The target is the bacterial ribosomal silencing factor RsfS.

Target sequence: MQGTELQQFVIDKLEDSKAQDIVSIDVRGKSNITDCMVICTGTSNRHLMSVAHNLVDDCREAGIMPLGVEGQGISDWIIVDLGELMVHVMQEDSRRMYELEKLWS

Starting antibody Fv, numbered sequentially along each chain (H: heavy, L: light; target residues take no prefix): VH: QVQLVQSGAEVKKPGASVKVSCKASGYTSSLDLYNWMRQAPGQGLEWMGWILRVYGVTTYADKFQGRVTFTLDTSISTAYMELSRLRSDDTAVYYCARNNFSPPIPMEYWGQGTLVTVSS VL: DVVMTQSPLSLPVTLGQPASISCRSSQSLVAPEGKNRLHWYLQKPGQSPQLLIYLASNRYSGVPDRFSGSGSGTDFTLKISRVEAEDVGVYYCMQSVQIPSTFGQGTKLEIK

Co-folded model of the target and the binder:
């Protein structure tokens, strides 16, 4: 599973986990780290953890091996690295503070 | 154990630029956030901005926007702060400090500081 | 910008006696998750700042239990139950709720 199929899979799973304000940004040609960023908002530290864990579990069931997960524990920002796609699960305050999506838009 | 080691003291003339390095050893993360602060002689601490290791995203305090650039060389775990068009009131000790996001501990680790003296 | 105001700015203390430092912010430091993003640092003579207390009341690893932090919203206090000689230096509060991060003016603690 790759490209736009992977993007849609991730978006669907984030929606299933009730993540808010999901944005997908094509950074191909602008970043050497990944091809796409997906950014979403969780409503609490517990919700952030649940969204990230559910996504990781869903990826594994679909045969997608995450390269890494960072920010686990009591955090306001979790990254799920899928290689060509990086998923950012953020609390609203952190999302506004770091402005990742405005950097690339 | 995380350690931040900064480059040595510098003496500059007004109008020049200075580039201070901050090398991290020990644990590193994509969420590493390198803050830069300065402290003028006998004064308090002033936040200059930060750089986020993932993507190299920078945020500058408005006062320094247009004069400061933060960069990061991830291959050697070294953050850099470059301040241009130096003035005498830029004389200060410059510090780097690194955050932890889980648990969220801001400016957990500090470098030893770098004295930058700007004199005619 | 969030203005951080410390008092006192100079704090002479007798060894073994308690000390208390106030930090007030121009606006609430409560983040959406309910935590107070207020932190305390000590800068000993000739050294870089070191973390003492994070999120208002959490003692950082290795910090003696005679240090405690309290407060919420806009009013915060750092207490030292019994001052020791190694406690000499300048104490700073710092907020991380809003960019730019801002520090108080510092409180210089001295043994009298």
């Amino acid at each position: 599973m790759q490209g736009t199929e992977l993007q849609q899979f991730v978006i669907d799973k984030l929606e299933d986990s009730k993540a808010q304000d999901i944005v997908s940004i094509d950074v191909r040609g602008k970043s050497n780290i990944t091809d796409c960023m997906v950014i979403c908002t969780g409503t609490s530290n517990r919700h952030l953890m649940s969204v990230a864990h559910n996504l990781v579990d869903d990826c594994r069931e679909a045969g997608i091996m995450p390269l890494g997960v960072e920010g686990q524990g009591i955090s306001d920002w979790i990254i799920v690295d899928l290689g060509e796609l990086m998923v950012h699960v953020m609390q609203e305050d952190s999302r506004r503070m770091y402005e990742l999506e405005k950097l690339w838009s | 154990q995380v350690q931040l080691v900064q480059s040595g003291a510098e003496v500059k003339k007004p109008g020049a630029s200075v580039k201070v390095s901050c090398k991290a050893s020990g644990y590193t993360s994509s969420l590493d956030l390198y803050n830069w602060m300065r402290q003028a002689p006998g004064q308090g601490l002033e936040w200059m901005g930060w750089i986020l290791r993932v993507y190299g995203v920078t945020t500058y305090a408005d006062k320094f926007q247009g004069r400061v650039t933060f960069t990061l060389d991830t291959s050697i775990s070294t953050a850099y702060m470059e301040l241009s068009r130096l003035r005498s009131d830029d004389t200060a000790v410059y510090y780097c400090a690194r955050n932890n996001f889980s648990p969220p501990i801001p400016m957990e680790y500090w470098g030893q500081g770098t004295l930058v003296t700007v004199s005619s | 910008d969030v203005v951080m105001t410390q008092s006192p700015l100079s704090l002479p203390v007798t060894l073994g006696q308690p000390a208390s430092i106030s930090c007030r912010s121009s606006q609430s430091l409560v983040a959406p998750e309910g935590k107070n993003r207020l932190h305390w640092y000590l800068q000993k003579p000739g050294q870089s700042p070191q973390l003492l207390i994070y999120l208002a009341s959490n003692r950082y690893s290795g910090v003696p239990d005679r240090f405690s932090g309290s407060g919420s919203g806009t009013d915060f206090t750092l207490k030292i139950s019994r001052v020791e000689a190694e406690d000499v230096g300048v104490y700073y509060c710092m907020q991380s709720v809003q960019i730019p991060s801002t520090f108080g003016q510092g409180t210089k603690l001295e043994i009298k």

All structures and binding effects described here are computed predictions, and none has been measured.

The first candidate carries H:Trp50→Val and ranks worse than the starting design, which serves as the reference. In CDR-H2, the tryptophan lies against Met97 and Tyr98. The variant cannot be placed reliably on the target, but valine is probably too short to cover this hydrophobic face of a helix.

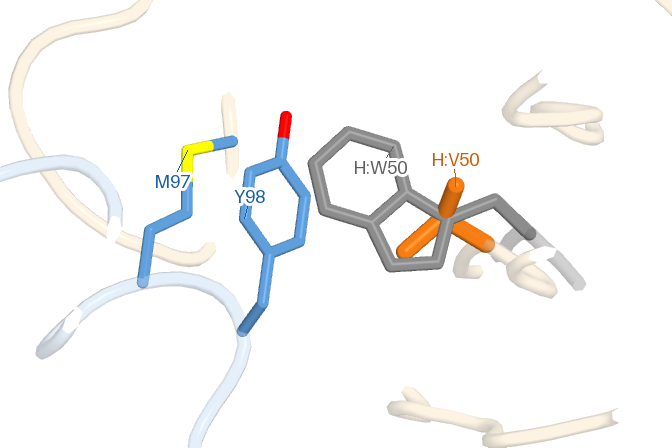
H:Trp50→Val beside Met97 and Tyr98, with the old side chain gray, the new one orange and target residues blue. Dashes in these pictures mark polar contacts in a single prediction; the text counts only contacts that most of the models share.

H:Tyr55→Arg, in the same loop, is predicted to be damaging. The tyrosine sits among Ile33, Met37, Met86, His88 and Trp104 and hydrogen-bonds to His88. No dependable model of the variant complex emerges; a charged group plausibly suits this largely nonpolar pocket poorly.

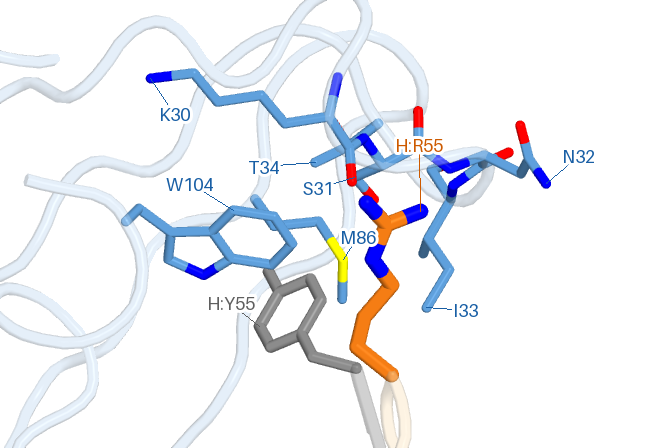
H:Tyr55→Arg laid onto the earlier pose, near Ile33, Thr34, Met86 and Trp104.

For L:Glu33→Ser in CDR-L1, the predicted effect is strongly positive. The glutamate only grazes Gln91, whereas serine hydrogen-bonds to Asp93 through both backbone and side chain. The gain likely reflects these bonds and the removal of a negative charge near Asp93. Elsewhere, H:Asn99 gains a hydrogen bond to Tyr98 and H:Tyr55 loses contact with Ile33. This candidate becomes the reference.

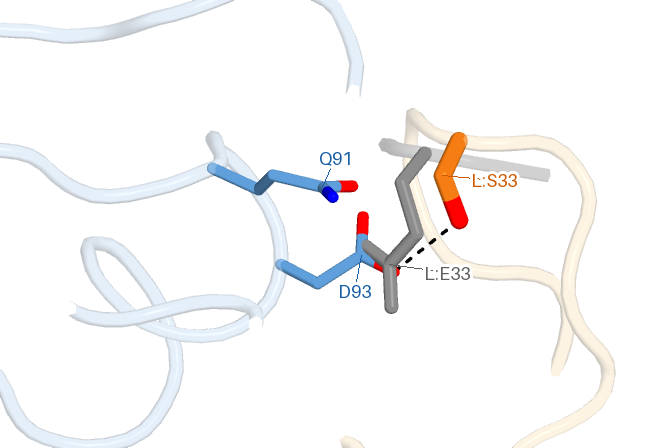
L:Glu33→Ser near Gln91 and Asp93, with the old binder laid onto the new pose.

The CDR-H1 swap H:Ser29→Gln is predicted to be neutral. Glutamine gives up the serine's hydrogen bond to Glu70, but the backbone of H:Leu31 forms one with that residue, which may compensate. The reference keeps serine.

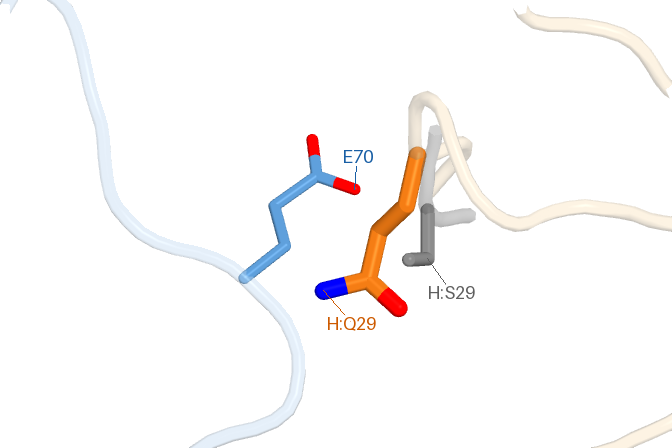
H:Ser29→Gln beside Glu70.

Combining H:Val57→Asp with L:Ser33→Ile is predicted to be severely deleterious. In the reference, the CDR-H2 valine touches Leu103 and Trp104, and the serine bonds to Asp93. The variant's binding geometry is uncertain. Aspartate would bring charge to a hydrophobic patch and isoleucine lacks the serine's hydroxyl, so either could be responsible.

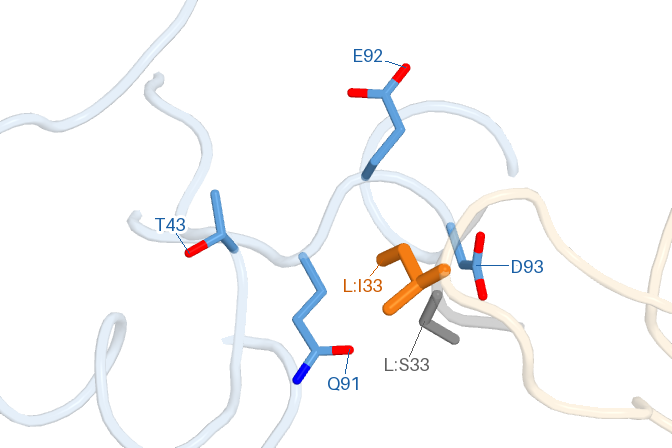
L:Ser33→Ile near Thr43, Gln91, Glu92 and Asp93.

A candidate with H:Thr59→Ile in CDR-H2 and H:Pro103→Trp in CDR-H3 ranks far worse. The original residues merely brush Leu103 and Ile74, respectively, and the variant yields no trustworthy pose, so the contacts do not explain the loss.

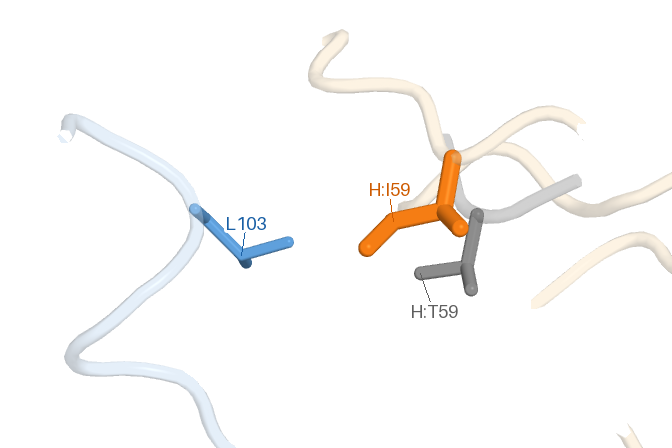
H:Thr59→Ile beside Leu103.

Together, H:Leu31→Ile and H:Tyr55→Trp are predicted to be tolerated, leaving the reference unchanged. Isoleucine preserves the CDR-H1 contacts with Trp77 and Ile79. Tryptophan retains a hydrogen bond to His88 and additionally reaches Ile33, Thr34 and Leu103, while some contacts elsewhere lapse, including that of H:Val57 with Trp104. The pocket appears to accept either hydrogen-bonding aromatic residue.

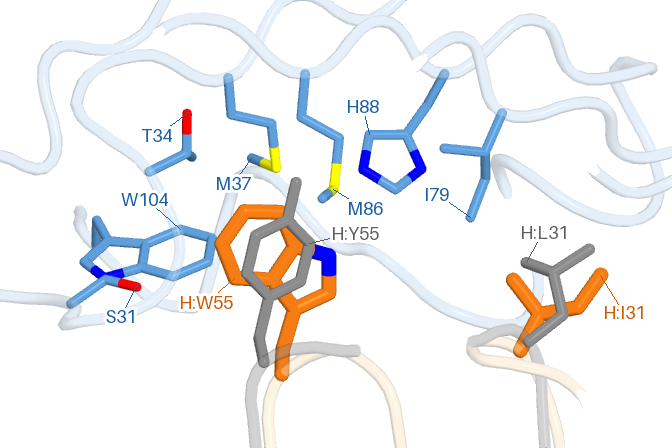
H:Tyr55→Trp and H:Leu31→Ile among Met37, Ile79, Met86, His88 and Trp104.

The pair H:Val57→Lys and L:Lys35→Arg is predicted to be advantageous, and both swaps enter the reference. H:Lys57 keeps the Leu103 contact and exchanges Trp104 for Glu99 and Leu100. In CDR-L1, arginine forms salt bridges with Asp76 and Asp93, where lysine only skimmed Gln91 and Asp93. Long basic side chains seem to suit these acidic surroundings, although their contributions are not separated here. The H:Asn99 bond to Tyr98 is lost.

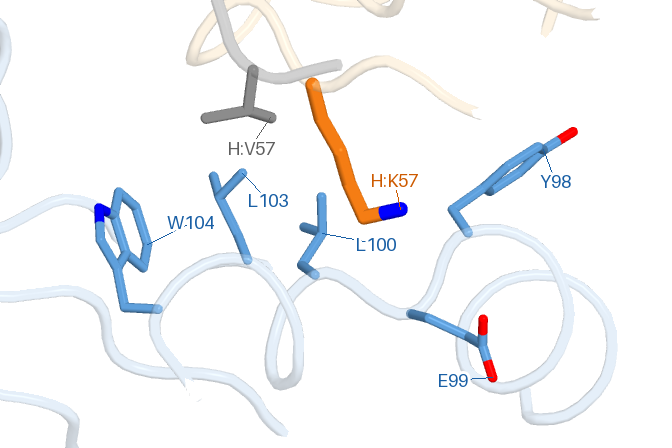
H:Val57→Lys near Tyr98, Glu99, Leu100, Leu103 and Trp104.

With H:Ser30→Leu and L:Ser101→Phe, the candidate ranks better and becomes the reference. Leucine trades the serine's hydrogen bonding with Glu70 for close contact with Glu70 and Ile79 on the target's strands. In CDR-L3, phenylalanine reaches Met97 from a position that had no stable contact. Added hydrophobic burial at either site may account for the gain.

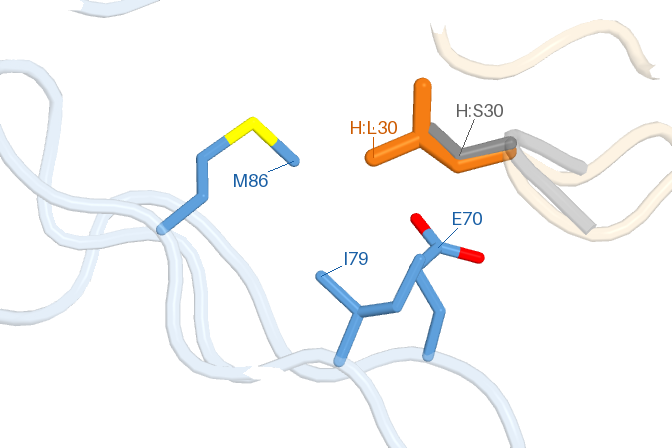
H:Ser30→Leu beside Glu70, Ile79 and Met86.

The joint effect of H:Lys57→Met and H:Phe101→Ser is predicted to be neutral, and neither is kept. Methionine lies against Tyr98, Leu100 and Leu103 but lacks the hydrogen bond that lysine now makes to the Tyr98 backbone. In CDR-H3, the swap to serine removes a backbone hydrogen bond to Ser75, while H:Pro103 gains contact with Trp77. New packing may offset the lost bonds.

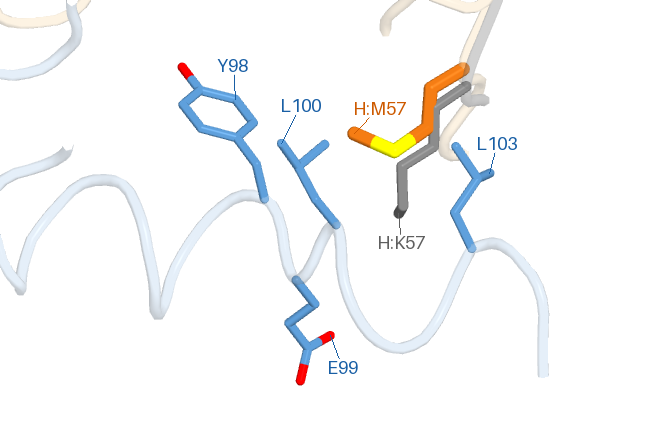
H:Lys57→Met near Tyr98, Glu99, Leu100 and Leu103.

The combination of H:Lys57→Tyr, H:Phe101→Ala and L:Arg37→Tyr is predicted to be beneficial. H:Tyr57 hydrogen-bonds to the backbone of Tyr98 and Glu99 while resting against Tyr98, Leu100 and Leu103, uniting polar and nonpolar contacts. Alanine fits against Trp77 and Tyr98, and its small size may help neighbouring H:Ser102 form new bonds to Ser75 and the Asp76 backbone. L:Tyr37 replaces salt bridges to Asp76 and Asp93 with a hydrogen bond and packing at Asp93. All three swaps pass into the reference, with none credited individually.

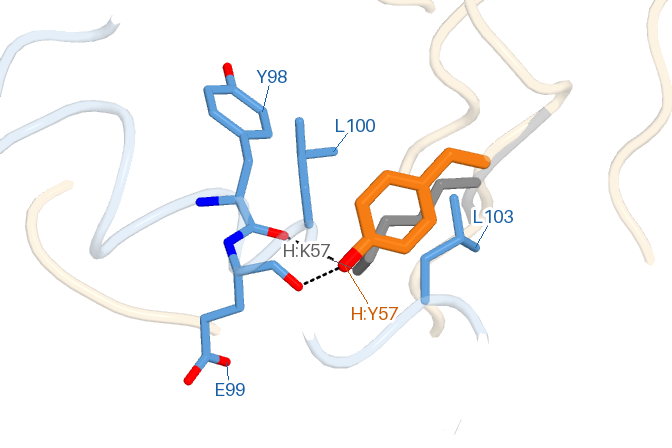
H:Lys57→Tyr near Tyr98, Glu99, Leu100 and Leu103.

A candidate bearing H:Ala101→Pro, L:Ala31→Gly and L:Val97→Tyr ranks about level with the reference, which stands. Proline loses the contacts with Trp77 and Tyr98, and glycine retains little contact with Asp93. The CDR-L3 tyrosine keeps the backbone hydrogen bond to Arg96 and adds packing there, perhaps balancing those losses.

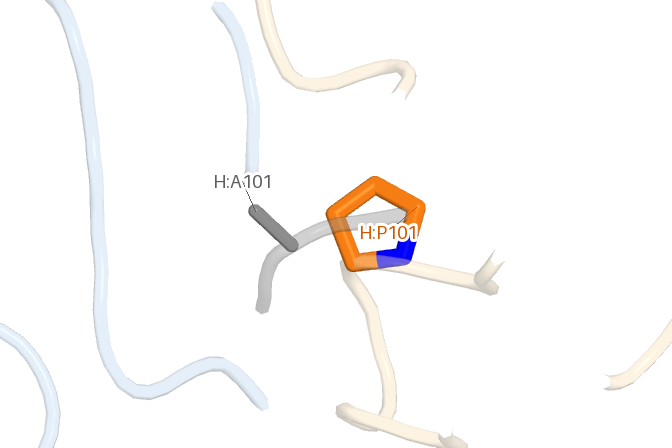
H:Ala101→Pro, with the old binder laid onto the new pose and no target residue near enough to draw.

For H:Tyr55→Gln with L:Arg35→Asp, the predicted effect is strongly negative. Glutamine bonds to Ser31 and touches Ile33 and Trp104, but abandons Met37, Met86, His88 and Leu103. Aspartate loses the salt bridges and places a negative charge near Asp93. An underfilled pocket and electrostatic repulsion are both plausible causes.

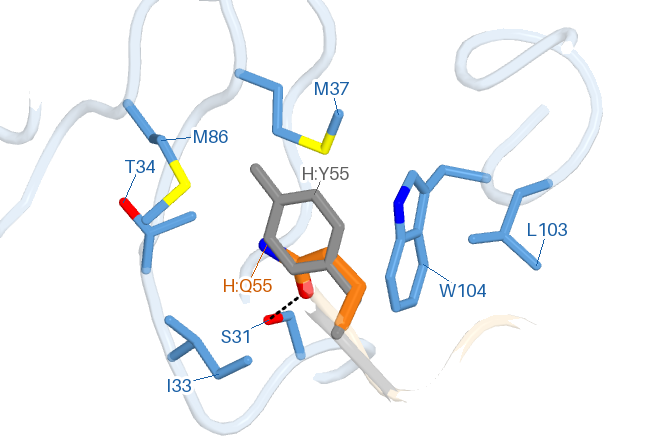
H:Tyr55→Gln among Ser31, Ile33, Met37, Met86, Leu103 and Trp104.

On its own, the reversion L:Arg35→Lys is predicted to be tolerated. Lysine makes only marginal contact with Asp93, so the arginine's salt bridges to Asp76 and Asp93 appear dispensable in this background, at least while the positive charge remains. The reference retains arginine.

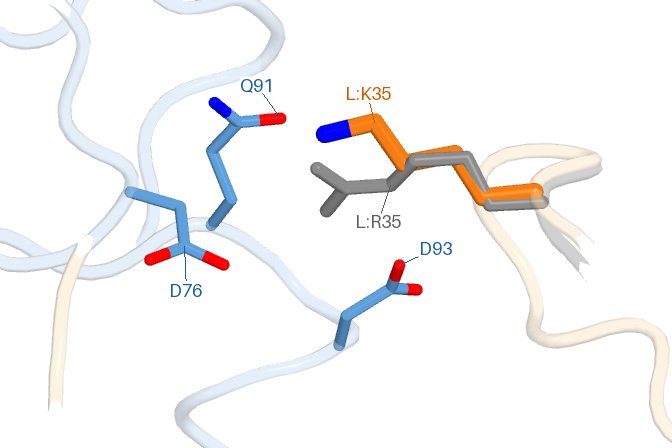
L:Arg35→Lys near Asp76, Gln91 and Asp93.

Pairing H:Leu30→Tyr with L:Phe101→Ala is predicted to be neutral, and neither swap is adopted. Tyrosine keeps contact with Glu70 and Ile79, extends to Met86 and hydrogen-bonds to Asp81, whereas alanine no longer reaches Met97. The effects may cancel, or both may be small.

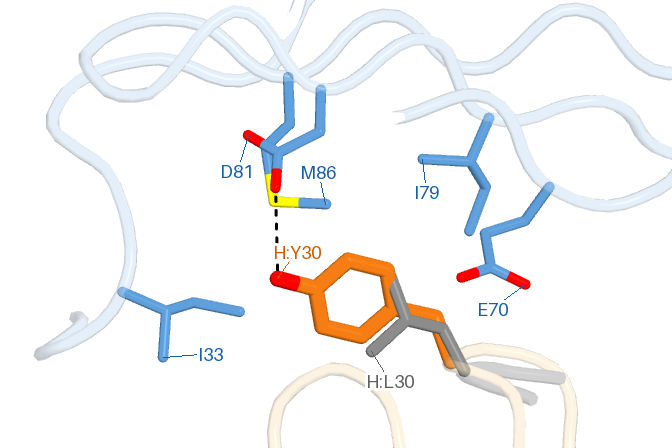
H:Leu30→Tyr among Ile33, Glu70, Ile79, Asp81 and Met86.

H:Leu30→Gln together with H:Leu52→Tyr is predicted to be highly damaging. Glutamine still touches Glu70 but loses the backbone hydrogen bond to it and the contact with Ile79. The CDR-H2 tyrosine meets Trp77 as leucine did, yet H:Ala101 parts from Trp77 and Tyr98. Lost hydrophobic contact, crowding around Trp77, or both could underlie the result.

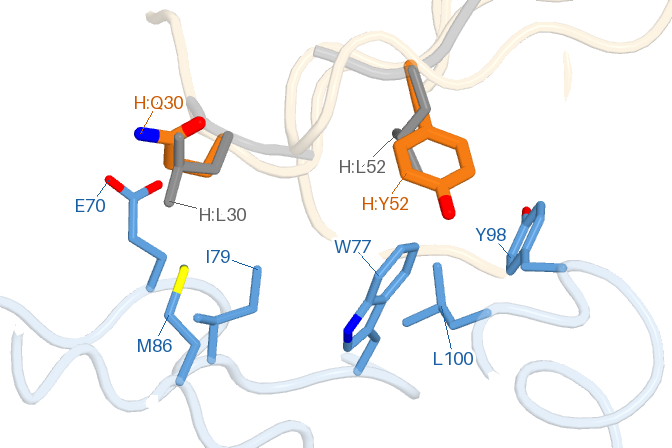
H:Leu30→Gln and H:Leu52→Tyr near Glu70, Trp77, Ile79 and Tyr98.

The best design overall carries H:Ser30→Leu, H:Val57→Tyr, H:Phe101→Ala, L:Glu33→Ser, L:Lys35→Arg, L:Arg37→Tyr and L:Ser101→Phe. It ranks far better than the start, and its interface is modelled with confidence.

Final sequence: VH: QVQLVQSGAEVKKPGASVKVSCKASGYTSLLDLYNWMRQAPGQGLEWMGWILRVYGYTTYADKFQGRVTFTLDTSISTAYMELSRLRSDDTAVYYCARNNASPPIPMEYWGQGTLVTVSS VL: DVVMTQSPLSLPVTLGQPASISCRSSQSLVAPSGRNYLHWYLQKPGQSPQLLIYLASNRYSGVPDRFSGSGSGTDFTLKISRVEAEDVGVYYCMQSVQIPFTFGQGTKLEIK

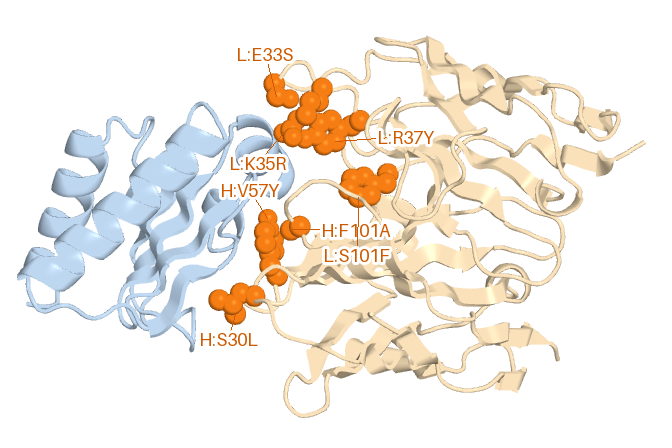
The whole final complex, with RsfS pale blue, the binder pale orange and side chains that differ from the start as orange spheres.

The predictions favor a binder that covers the hydrophobic surface of RsfS mainly with its heavy chain and meets Asp93 with polar CDR-L1 residues. Aromatic side chains are preferred at H:50, against Tyr98, and at H:55, where tyrosine or tryptophan fills the pocket and bonds to His88. Aliphatic residues at H:30, H:31 and H:52 suit Trp77 and Ile79. In combination with other swaps, the predictions also favor tyrosine at H:57 and L:37, alanine at H:101 beside the hydrogen-bonding H:Ser102, and phenylalanine at L:101, although H:101 and L:101 admit alternatives. The clearest individual gain comes from serine at L:33, while L:35 accepts either arginine or lysine.

The predictions disfavor valine at H:50, arginine at H:55 and glutamate at L:33. On the less certain evidence of paired swaps, they also argue against aspartate at L:35 or H:57, glutamine at H:30 or H:55, and bulkier residues at L:33, H:52, H:59 or H:103.